Target, a bacterial nuclear transport factor 2 family protein: MTDAAAVEAALYGVATALDSRDWAALGAAFADDAHGYGVDGRAAIVAQVQAHLGGCGPSQHLIGNLRVTVDGDTARSLAYARVFHVGAGDAADAVYECMGEYSDTWARAPEGWRLTRRRFTIAIERGDRGVLRPG

Starting antibody Fv, numbered sequentially along each chain: VH: EVQLVESGGGLVQPGGSLKLSCAASGFTYISDPINWVRQAPGKGLEWVARIEFQLPVYDTYYADSVKDRFTISRDDSKNTAYLQMNNLKTEDTAVYYCARGAIGNAYGFAYWGQGTLVTVSS VL: QTVVTQEPSLTVSPGGTVTLTCGSSTGAVTVANEANWVQQKPGQAPRGLIGSTSNRFSGTPARFSGSLLGGKAALTLSGVQPEDEAEYYCLLDYTSGAVFGGGTKLTVL

The two are predicted to dock like this:
Amino acid sequence: MTDAAAVEAALYGVATALDSRDWAALGAAFADDAHGYGVDGRAAIVAQVQAHLGGCGPSQHLIGNLRVTVDGDTARSLAYARVFHVGAGDAADAVYECMGEYSDTWARAPEGWRLTRRRFTIAIERGDRGVLRPG
Amino acid sequence: EVQLVESGGGLVQPGGSLKLSCAASGFTYISDPINWVRQAPGKGLEWVARIEFQLPVYDTYYADSVKDRFTISRDDSKNTAYLQMNNLKTEDTAVYYCARGAIGNAYGFAYWGQGTLVTVSS
Amino acid sequence: QTVVTQEPSLTVSPGGTVTLTCGSSTGAVTVANEANWVQQKPGQAPRGLIGSTSNRFSGTPARFSGSLLGGKAALTLSGVQPEDEAEYYCLLDYTSGAVFGGGTKLTVL
């Protein structure tokens, strides 16, 4: 497996972890000192995501149009994401959809590539951001 | 056509406050990062602050020289960013630019406004 | 305190080739630093040339190229024109924010 293919597989793994609410897998995808979702550190990142996805119904992070650049032990990736969320409980009839681009940086670690920085820019959104809430 | 227009500069005494605005038009990505960069007379460029929307929060960054005195904010419905500058010092005297990325390179410094002058003087 | 270092000045003849470098006090510059190159002529607002190490923005002439070279970001001008006389700033992105270099004054003689 090439380094670029390994980064690509890791990127897809993050999307799966998010949609399955696999918080342990999500945490393992980040470096200890990573920045993402507006916070610093692996534990804080997981908590931030959980605070906004933990109370949602089904979601899907569809990832595509990948561009990966590897430079030794670091890498950068760009990926389109189309993300659909359905509310839960009294919000079960509400939806939130966003489409945009992940701009991610990675570092090689003994157990694989780890996110060091995750950024998302939104090009298109529809629905109610209020769907994103704690469990 | 892509445009960035800064406003709100002026003359202020040390310890005073100003609020700068950066109005953007013609950009595709609604949540792209917006940066403030300043240039003191006869000096180089100094990065000041950045704001980006990282759902569900606004993620903000500040140069050490302005941390705790300056606050960056944005109103994406108006496509405008703001820089609230408090407790201004003479060393804050500069032309203040806003800068933003391009399609496919949101975190770059592709587009720049013409700047707004801030003078901090007794 | 993170410092980004550029040559203070460089001189090149019209038609010549010159490489400007951009080093980081924190170590080798990598793609994760997303190097940007910005041109500024006297009395004018800055103009973005290159982002993400090597990606030319729209309107940047093909004679400008960006790369990583020997642990530094590099801006290479091939076939330099008189209008390329300007100050060139490098900006490196870090987890805590971004830092500009001191700028390189390029003289075309």
């Amino acid at each position: 497996m090439t380094d670029a293919a390994a980064v690509e597989a890791a990127l897809y793994g993050v999307a799966t972890a998010l949609d399955s609410r696999d918080w342990a897998a999500l945490g393992a995808a980040f470096a200890d000192d990573a920045h993402g979702y507006g916070v610093d550190g692996r534990a804080a990142i997981v908590a931030q995501v959980q605070a906004h996805l933990g109370g949602c119904g089904p979601s899907q992070h569809l990832i595509g149009n990948l561009r990966v650049t590897v430079d030794g032990d670091t890498a950068r990736s760009l990926a389109y994401a189309r993300v659909f969320h359905v509310g839960a409980g009294d919000a079960a009839d509400a939806v939130y959809e966003c489409m945009g681009e992940y701009s991610d940086t990675w570092a090689r670690a003994p157990e694989g590539w780890r996110l060091t920085r995750r950024r998302f820019t939104i090009a298109i959104e529809r629905g109610d951001r209020g769907v994103l809430r704690p469990g | 056509e892509v445009q960035l227009v800064e406003s709100g500069g002026g003359l202020v005494q040390p310890g005073g406050s100003l609020k700068l605005s950066c109005a953007a038009s013609g950009f595709t990505y609604i949540s792209d990062p917006i940066n403030w960069v300043r240039q003191a007379p006869g000096k180089g460029l100094e990065w000041v602050a950045r704001i980006e929307f990282q759902l569900p929060v606004y993620d903000t960054y500040y140069a050490d020289s302005v941390k705790d005195r300056f606050t960056i904010s944005r109103d994406d419905s108006k496509n405008t960013a703001y820089l609230q500058m408090n407790n201004l010092k003479t060393e804050d005297t500069a032309v203040y630019y806003c800068a933003r990325g391009a399609i496919g390179n949101a975190y770059g410094f592709a587009y720049w406004g013409q700047g707004t002058l801030v003078t901090v003087s007794s | 305190q993170t410092v980004v270092t550029q040559e203070p000045s460089l001189t090149v003849s019209p038609g010549g080739t010159v490489t400007l470098t951009c080093g980081s006090s924190t170590g080798a510059v990598t793609v994760a630093n997303e190097a940007n190159w910005v041109q500024q002529k006297p009395g004018q607002a800055p103009r973005g040339l290159i982002g993400s190490t090597s990606n030319r923005f729209s309107g940047t002439p093909a004679r400008f190229s960006g790369s990583l070279l020997g642990g530094k970001a590099a801006l290479t001008l091939s076939g330099v024109q008189p209008e390329d006389e300007a100050e060139y700033y490098c900006l490196l992105d870090y987890t805590s924010g971004a830092v500009f270099g001191g700028g390189t004054k390029l003289t075309v003689l």

All structures and changes in binding described here came from computation, not from experiment.

## Mutant 1: VH I30V/Y107R

The double swap VH I30V/Y107R was predicted to be strongly deleterious. In the starting design, VH Ile30 lay against target Ile122 and Glu125, and VH Tyr107 against target Ser103 and Arg119. The mutant could not be placed reliably on the target. Repulsion between the new arginine and target Arg119 was a plausible cause, although neither swap was tested alone.

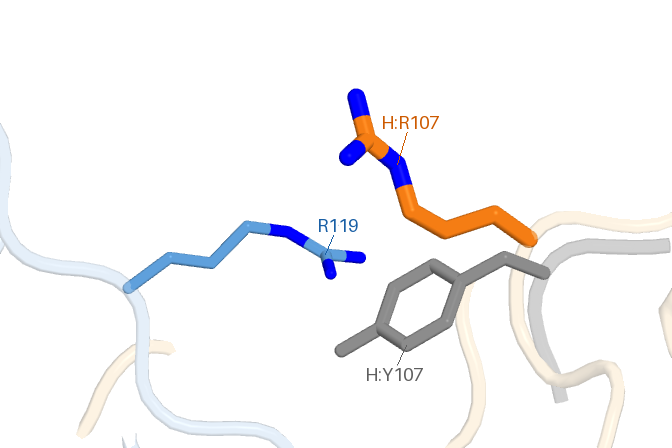
VH Y107R near target Arg119, with the old binder overlaid on the new pose (old side chain gray, new one orange, target residues blue). Each close-up shows one of several predicted models, with close polar atoms joined by dashes; the description keeps to bonds found in a majority of the models.

## Mutant 2: VL V31T

With VL V31T in CDR-L1, the modelled interaction got weaker. Valine had nestled against target Asp71, Ala75 and Arg76. Threonine, similar in size but polar, hydrogen-bonded to target Thr74 instead, and nearby VL Ala32 and Glu34 also lost packing. The new bond apparently did not make up for the looser fit.

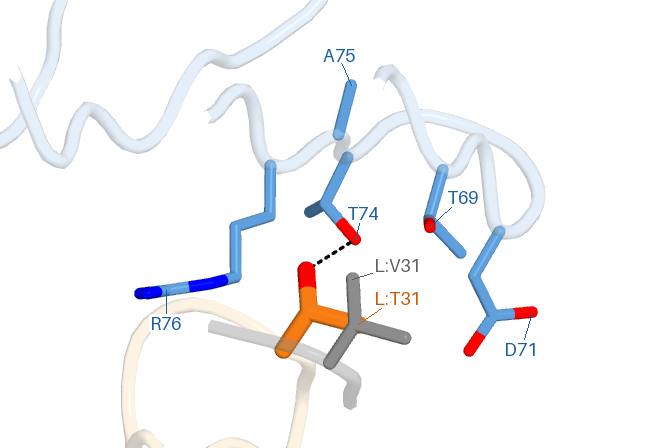
VL V31T with target Thr69, Asp71, Thr74, Ala75 and Arg76.

## Mutant 3: VH S31W/E52S

VH S31W/E52S was predicted to weaken binding. VH Ser31 had hydrogen-bonded to the backbone of target Ile122, and VH Glu52 had formed a salt bridge with target Arg119. Neither replacement kept a stable contact, and VH Ile30 lost its packing against target Ile122 and Glu125. Either swap could have been responsible.

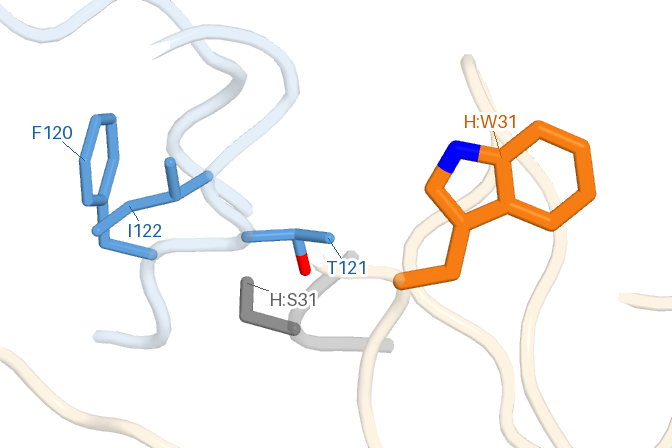
VH S31W beside target Phe120, Thr121 and Ile122.

## Mutant 4: VH E52M/F53I

In CDR-H2, VH E52M/F53I was predicted to be deleterious. Methionine touched target Arg119 but could not replace the salt bridge, while isoleucine kept the phenylalanine's contact with target Ile122 and lost the one with Arg129. Both mutants that removed VH Glu52 thus fared worse, suggesting that its charge helped, though each carried a second swap.

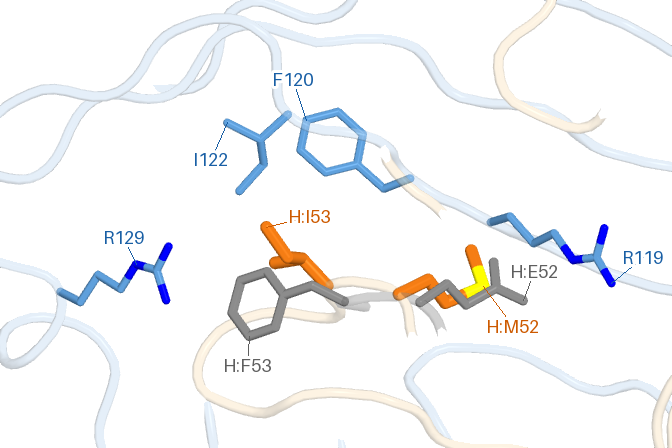
VH E52M/F53I with target Arg119, Phe120, Ile122 and Arg129.

## Mutant 5: VH G104K

The modelled interaction weakened with VH G104K in CDR-H3. Glycine had only grazed target Leu78 and Glu101, and lysine found no lasting partner despite the nearby acid. The contacts did not explain the loss; the loop may have needed glycine's flexibility.

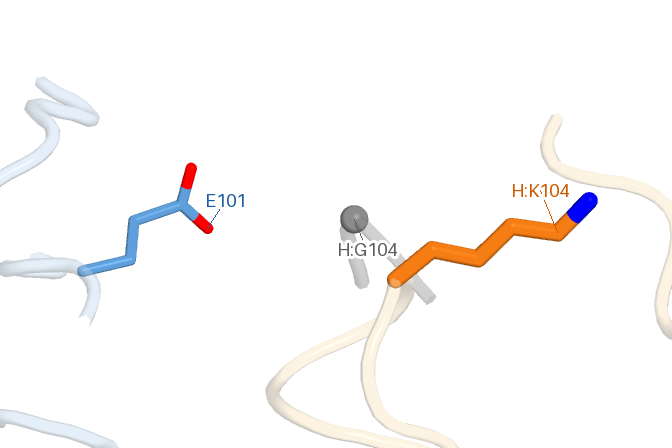
VH G104K near target Glu101.

## Mutant 6: VH L55Y

VH L55Y was predicted to weaken binding sharply. This CDR-H2 leucine had sat among target Tyr96, Ile122 and Leu132, a hydrophobic patch well suited to an aliphatic side chain. With tyrosine, no dependable binding position emerged, perhaps because the longer, rigid side chain and its hydroxyl did not fit there.

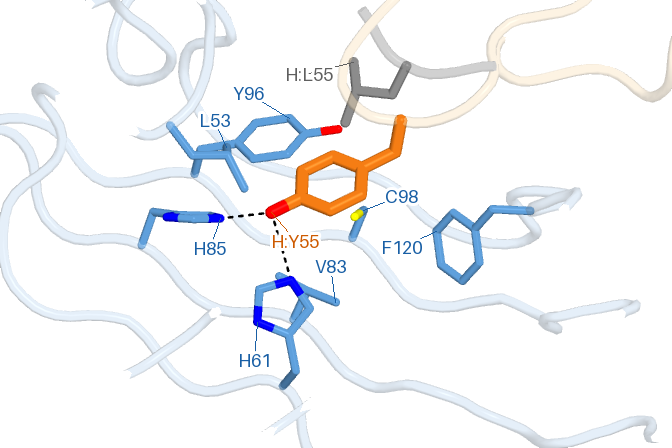
VH L55Y with target residues including His61, His85, Tyr96 and Phe120.

## Mutant 7: VH S31T/I103P

The pair VH S31T/I103P was predicted to be beneficial. Threonine kept serine's hydrogen bond to the backbone of target Ile122, and added packing and a bond between the two backbones. VH Tyr29 also gained contact with target Glu101 and Ile122. At VH 103, neither residue engaged the target consistently. The contacts pointed to threonine, but proline might have helped by stiffening CDR-H3. This mutant replaced the starting Fv as the working design.

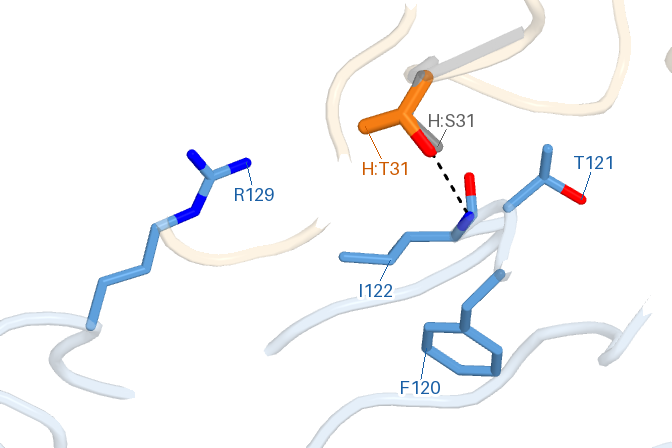
VH S31T with target Phe120, Thr121, Ile122 and Arg129.

## Mutant 8: VL T30Q

VL T30Q made the modelled interaction weaker than in the working design. Threonine had rested on target Thr74, whereas glutamine held no contact. VL Val31 also lost its packing against target Ala75, and VL Glu34 against target Arg76. A compact side chain seemed to seat CDR-L1 better.

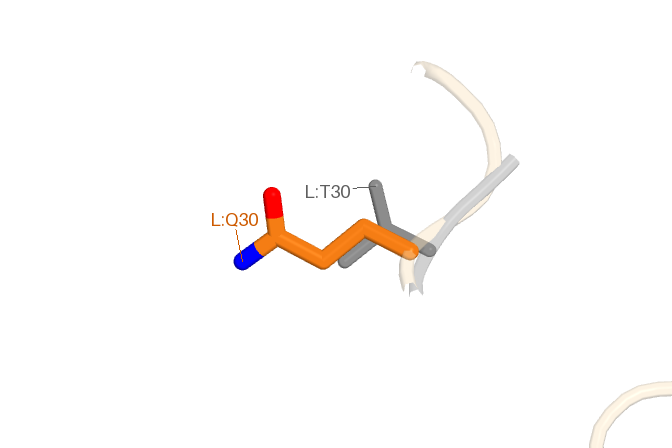
VL T30Q, with the old binder overlaid on the new pose and no target residue near enough to draw.

## Mutant 9: VH F53Y

VH F53Y was predicted to be neutral. Phenylalanine had leaned on target Arg129; tyrosine kept that contact, hydrogen-bonded to the same arginine and reached target Ile122. Losses elsewhere, including the bond from VH Tyr61 to target Arg117, may have offset these gains. The working design kept phenylalanine.

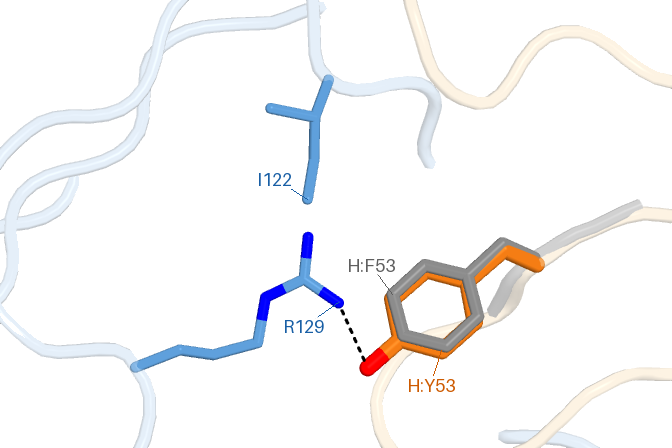
VH F53Y with target Ile122 and Arg129.

## Mutant 10: VL E34R

The charge reversal VL E34R was predicted to be highly deleterious. Glutamate had formed salt bridges with target Arg76 and Arg119, and the mutant's placement on the target was uncertain. Arginine probably turned attraction into repulsion on this positively charged surface.

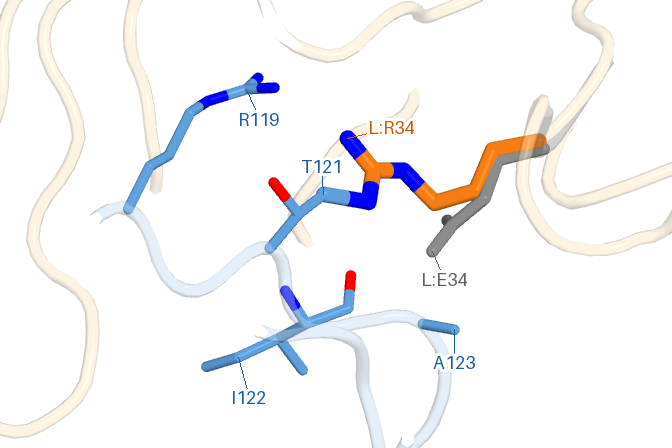
VL E34R with target Arg119, Thr121, Ile122 and Ala123, the old binder overlaid on the new pose.

## Mutant 11: VL V31H

Binding was predicted to weaken with VL V31H. In the working design, valine touched target Asp71, Thr74, Ala75 and Arg76, but histidine reached only Asp71. Together with the threonine mutant, this suggested that the site preferred a small nonpolar side chain.

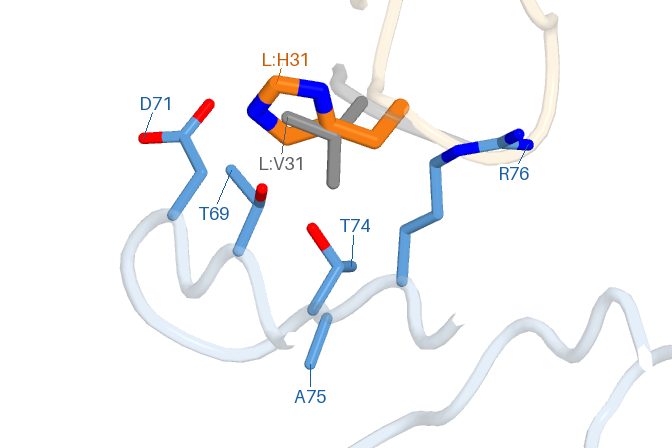
VL V31H with target Thr69, Asp71, Thr74, Ala75 and Arg76.

## Mutant 12: VL E34Y/D93Y

With VL E34Y/D93Y, the modelled interaction got much weaker. VL Glu34 had paired with target Arg76 and Arg119, and VL Asp93 with target Arg117 and Arg119. The mutant gave no trustworthy model of the complex. Lost charge was the likely cause, possibly compounded by bulk, but each swap's share was unknown.

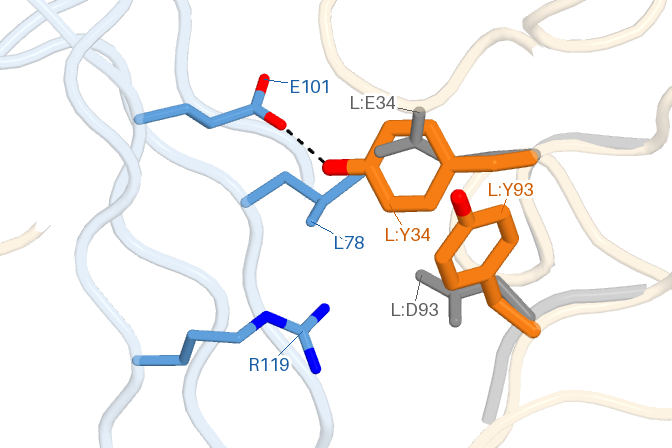
VL E34Y/D93Y with target Leu78, Glu101 and Arg119, the old binder overlaid on the new pose.

## Mutant 13: VL G97Y

VL G97Y in CDR-L3 was predicted to strengthen binding. Neither glycine nor tyrosine stayed in contact with the target, but target Arg117 gained a backbone hydrogen bond with VL Ala32, a salt bridge with VL Glu34 and packing from VL Thr95. It also no longer sat near the like-charged VH Arg50. Tyrosine may therefore have acted indirectly, by repositioning the loops. The swap joined the working design.

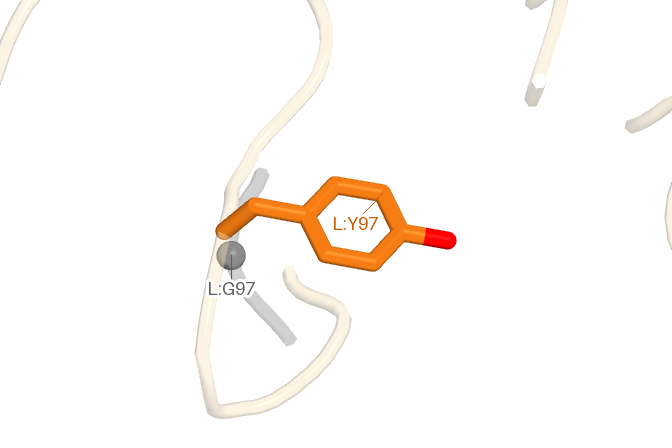
VL G97Y, with no target residue near enough to draw.

## Mutant 14: VH D59H

VH D59H was predicted to be deleterious. Aspartate had only brushed target Gly38, while histidine pressed against it and hydrogen-bonded to its backbone. However, VL Val31 and Ala32 lost packing, and VH Arg50 was again close to target Arg117. Those costs seemed to outweigh the local gain.

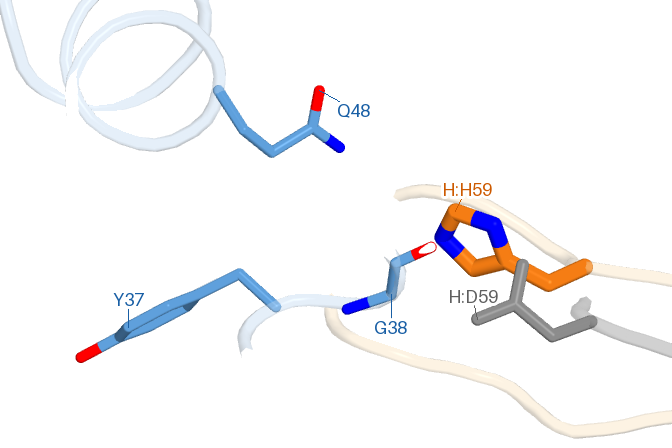
VH D59H with target Tyr37, Gly38 and Gln48.

## Mutant 15: VH Y29W

The CDR-H1 swap VH Y29W weakened the modelled interaction. Tyrosine had lain across target Thr121 and Ala123, whereas tryptophan made no persistent contact. Its larger ring system presumably fitted the surface of that strand less well.

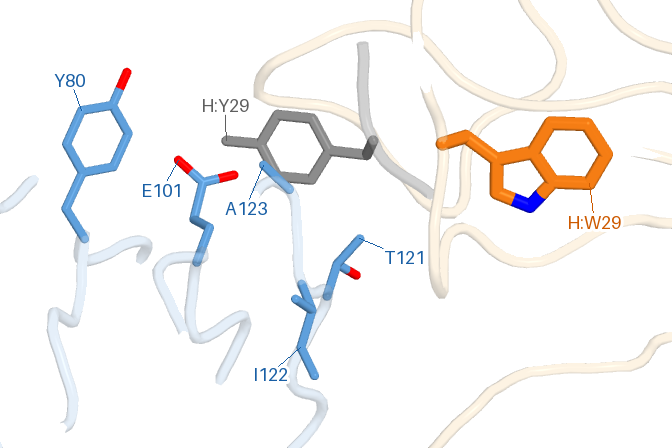
VH Y29W with target Tyr80, Glu101, Thr121, Ile122 and Ala123.

## Mutant 16: VH F53Y

Tried again, now alongside VL Tyr97, VH F53Y was predicted to weaken binding greatly. Phenylalanine had touched target Ile122 and Arg129. Tyrosine kept the first contact but left Arg129 to hydrogen-bond with target Glu125, and VL Val31 lost contact with target Thr74. The earlier, neutral version had retained target Arg129, which might account for some of the difference, but the contacts did not explain its size.

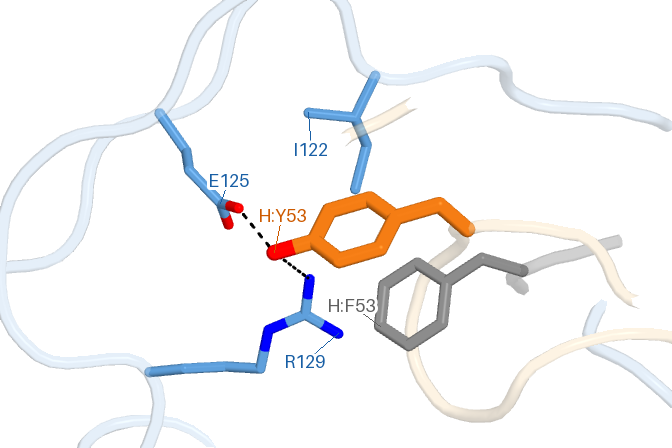
VH F53Y with target Ile122, Glu125 and Arg129.

## Mutant 17: VL A98L

With VL A98L, the modelled interaction got stronger. Neither residue at this CDR-L3 position held a contact with the target, and the contact gained was on the other chain, a hydrogen bond from VH Tyr29 to target Glu101. Leucine may have adjusted packing within the Fv, though the link was unclear. The swap was carried into the working design.

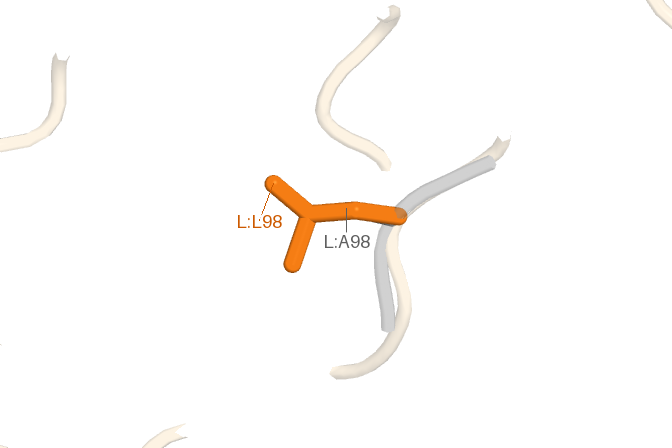
VL A98L, with no target residue near enough to draw.

## Resulting design and target preferences

The best design combined VH S31T/I103P with VL G97Y/A98L and was predicted to bind much more strongly than the starting Fv.

Its sequence: VH: EVQLVESGGGLVQPGGSLKLSCAASGFTYITDPINWVRQAPGKGLEWVARIEFQLPVYDTYYADSVKDRFTISRDDSKNTAYLQMNNLKTEDTAVYYCARGAPGNAYGFAYWGQGTLVTVSS VL: QTVVTQEPSLTVSPGGTVTLTCGSSTGAVTVANEANWVQQKPGQAPRGLIGSTSNRFSGTPARFSGSLLGGKAALTLSGVQPEDEAEYYCLLDYTSYLVFGGGTKLTVL

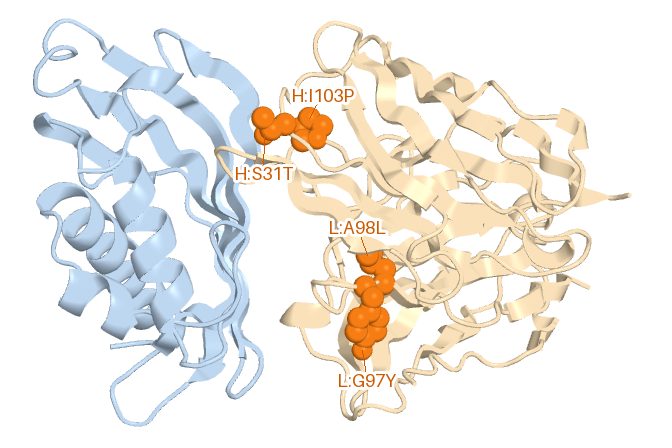
The whole final complex, with the target pale blue, the binder pale orange and side chains that differ from the start as orange spheres.

The predictions favored a binder that paired its backbone with the target strand around Ile122. VH Ile30 and Thr31, both β-branched, supplied that pairing, while VH Tyr29 covered target Thr121 and Ala123. Near target Arg129 and Leu132, the hydrophobic VH Phe53 and Leu55 were preferred; tyrosine was at best neutral at the former and strongly disfavored at the latter.

They also favored acids facing target Arg76, Arg117 and Arg119, supplied by VL Glu34 and Asp93, with the uncharged VH Tyr107 against target Arg119. Along target Thr74 to Arg76, compact side chains did best: threonine at VL 30 and nonpolar valine at VL 31. Larger residues helped at VL 97 and 98, apparently through the binder's own structure.

The predictions argued against adding positive charge near the target's arginines, removing the acids that paired with them, and enlarging side chains that already fitted. A new hydrogen bond did not ensure a predicted gain when packing was lost elsewhere, and a swap that was neutral in one design could be costly in the next.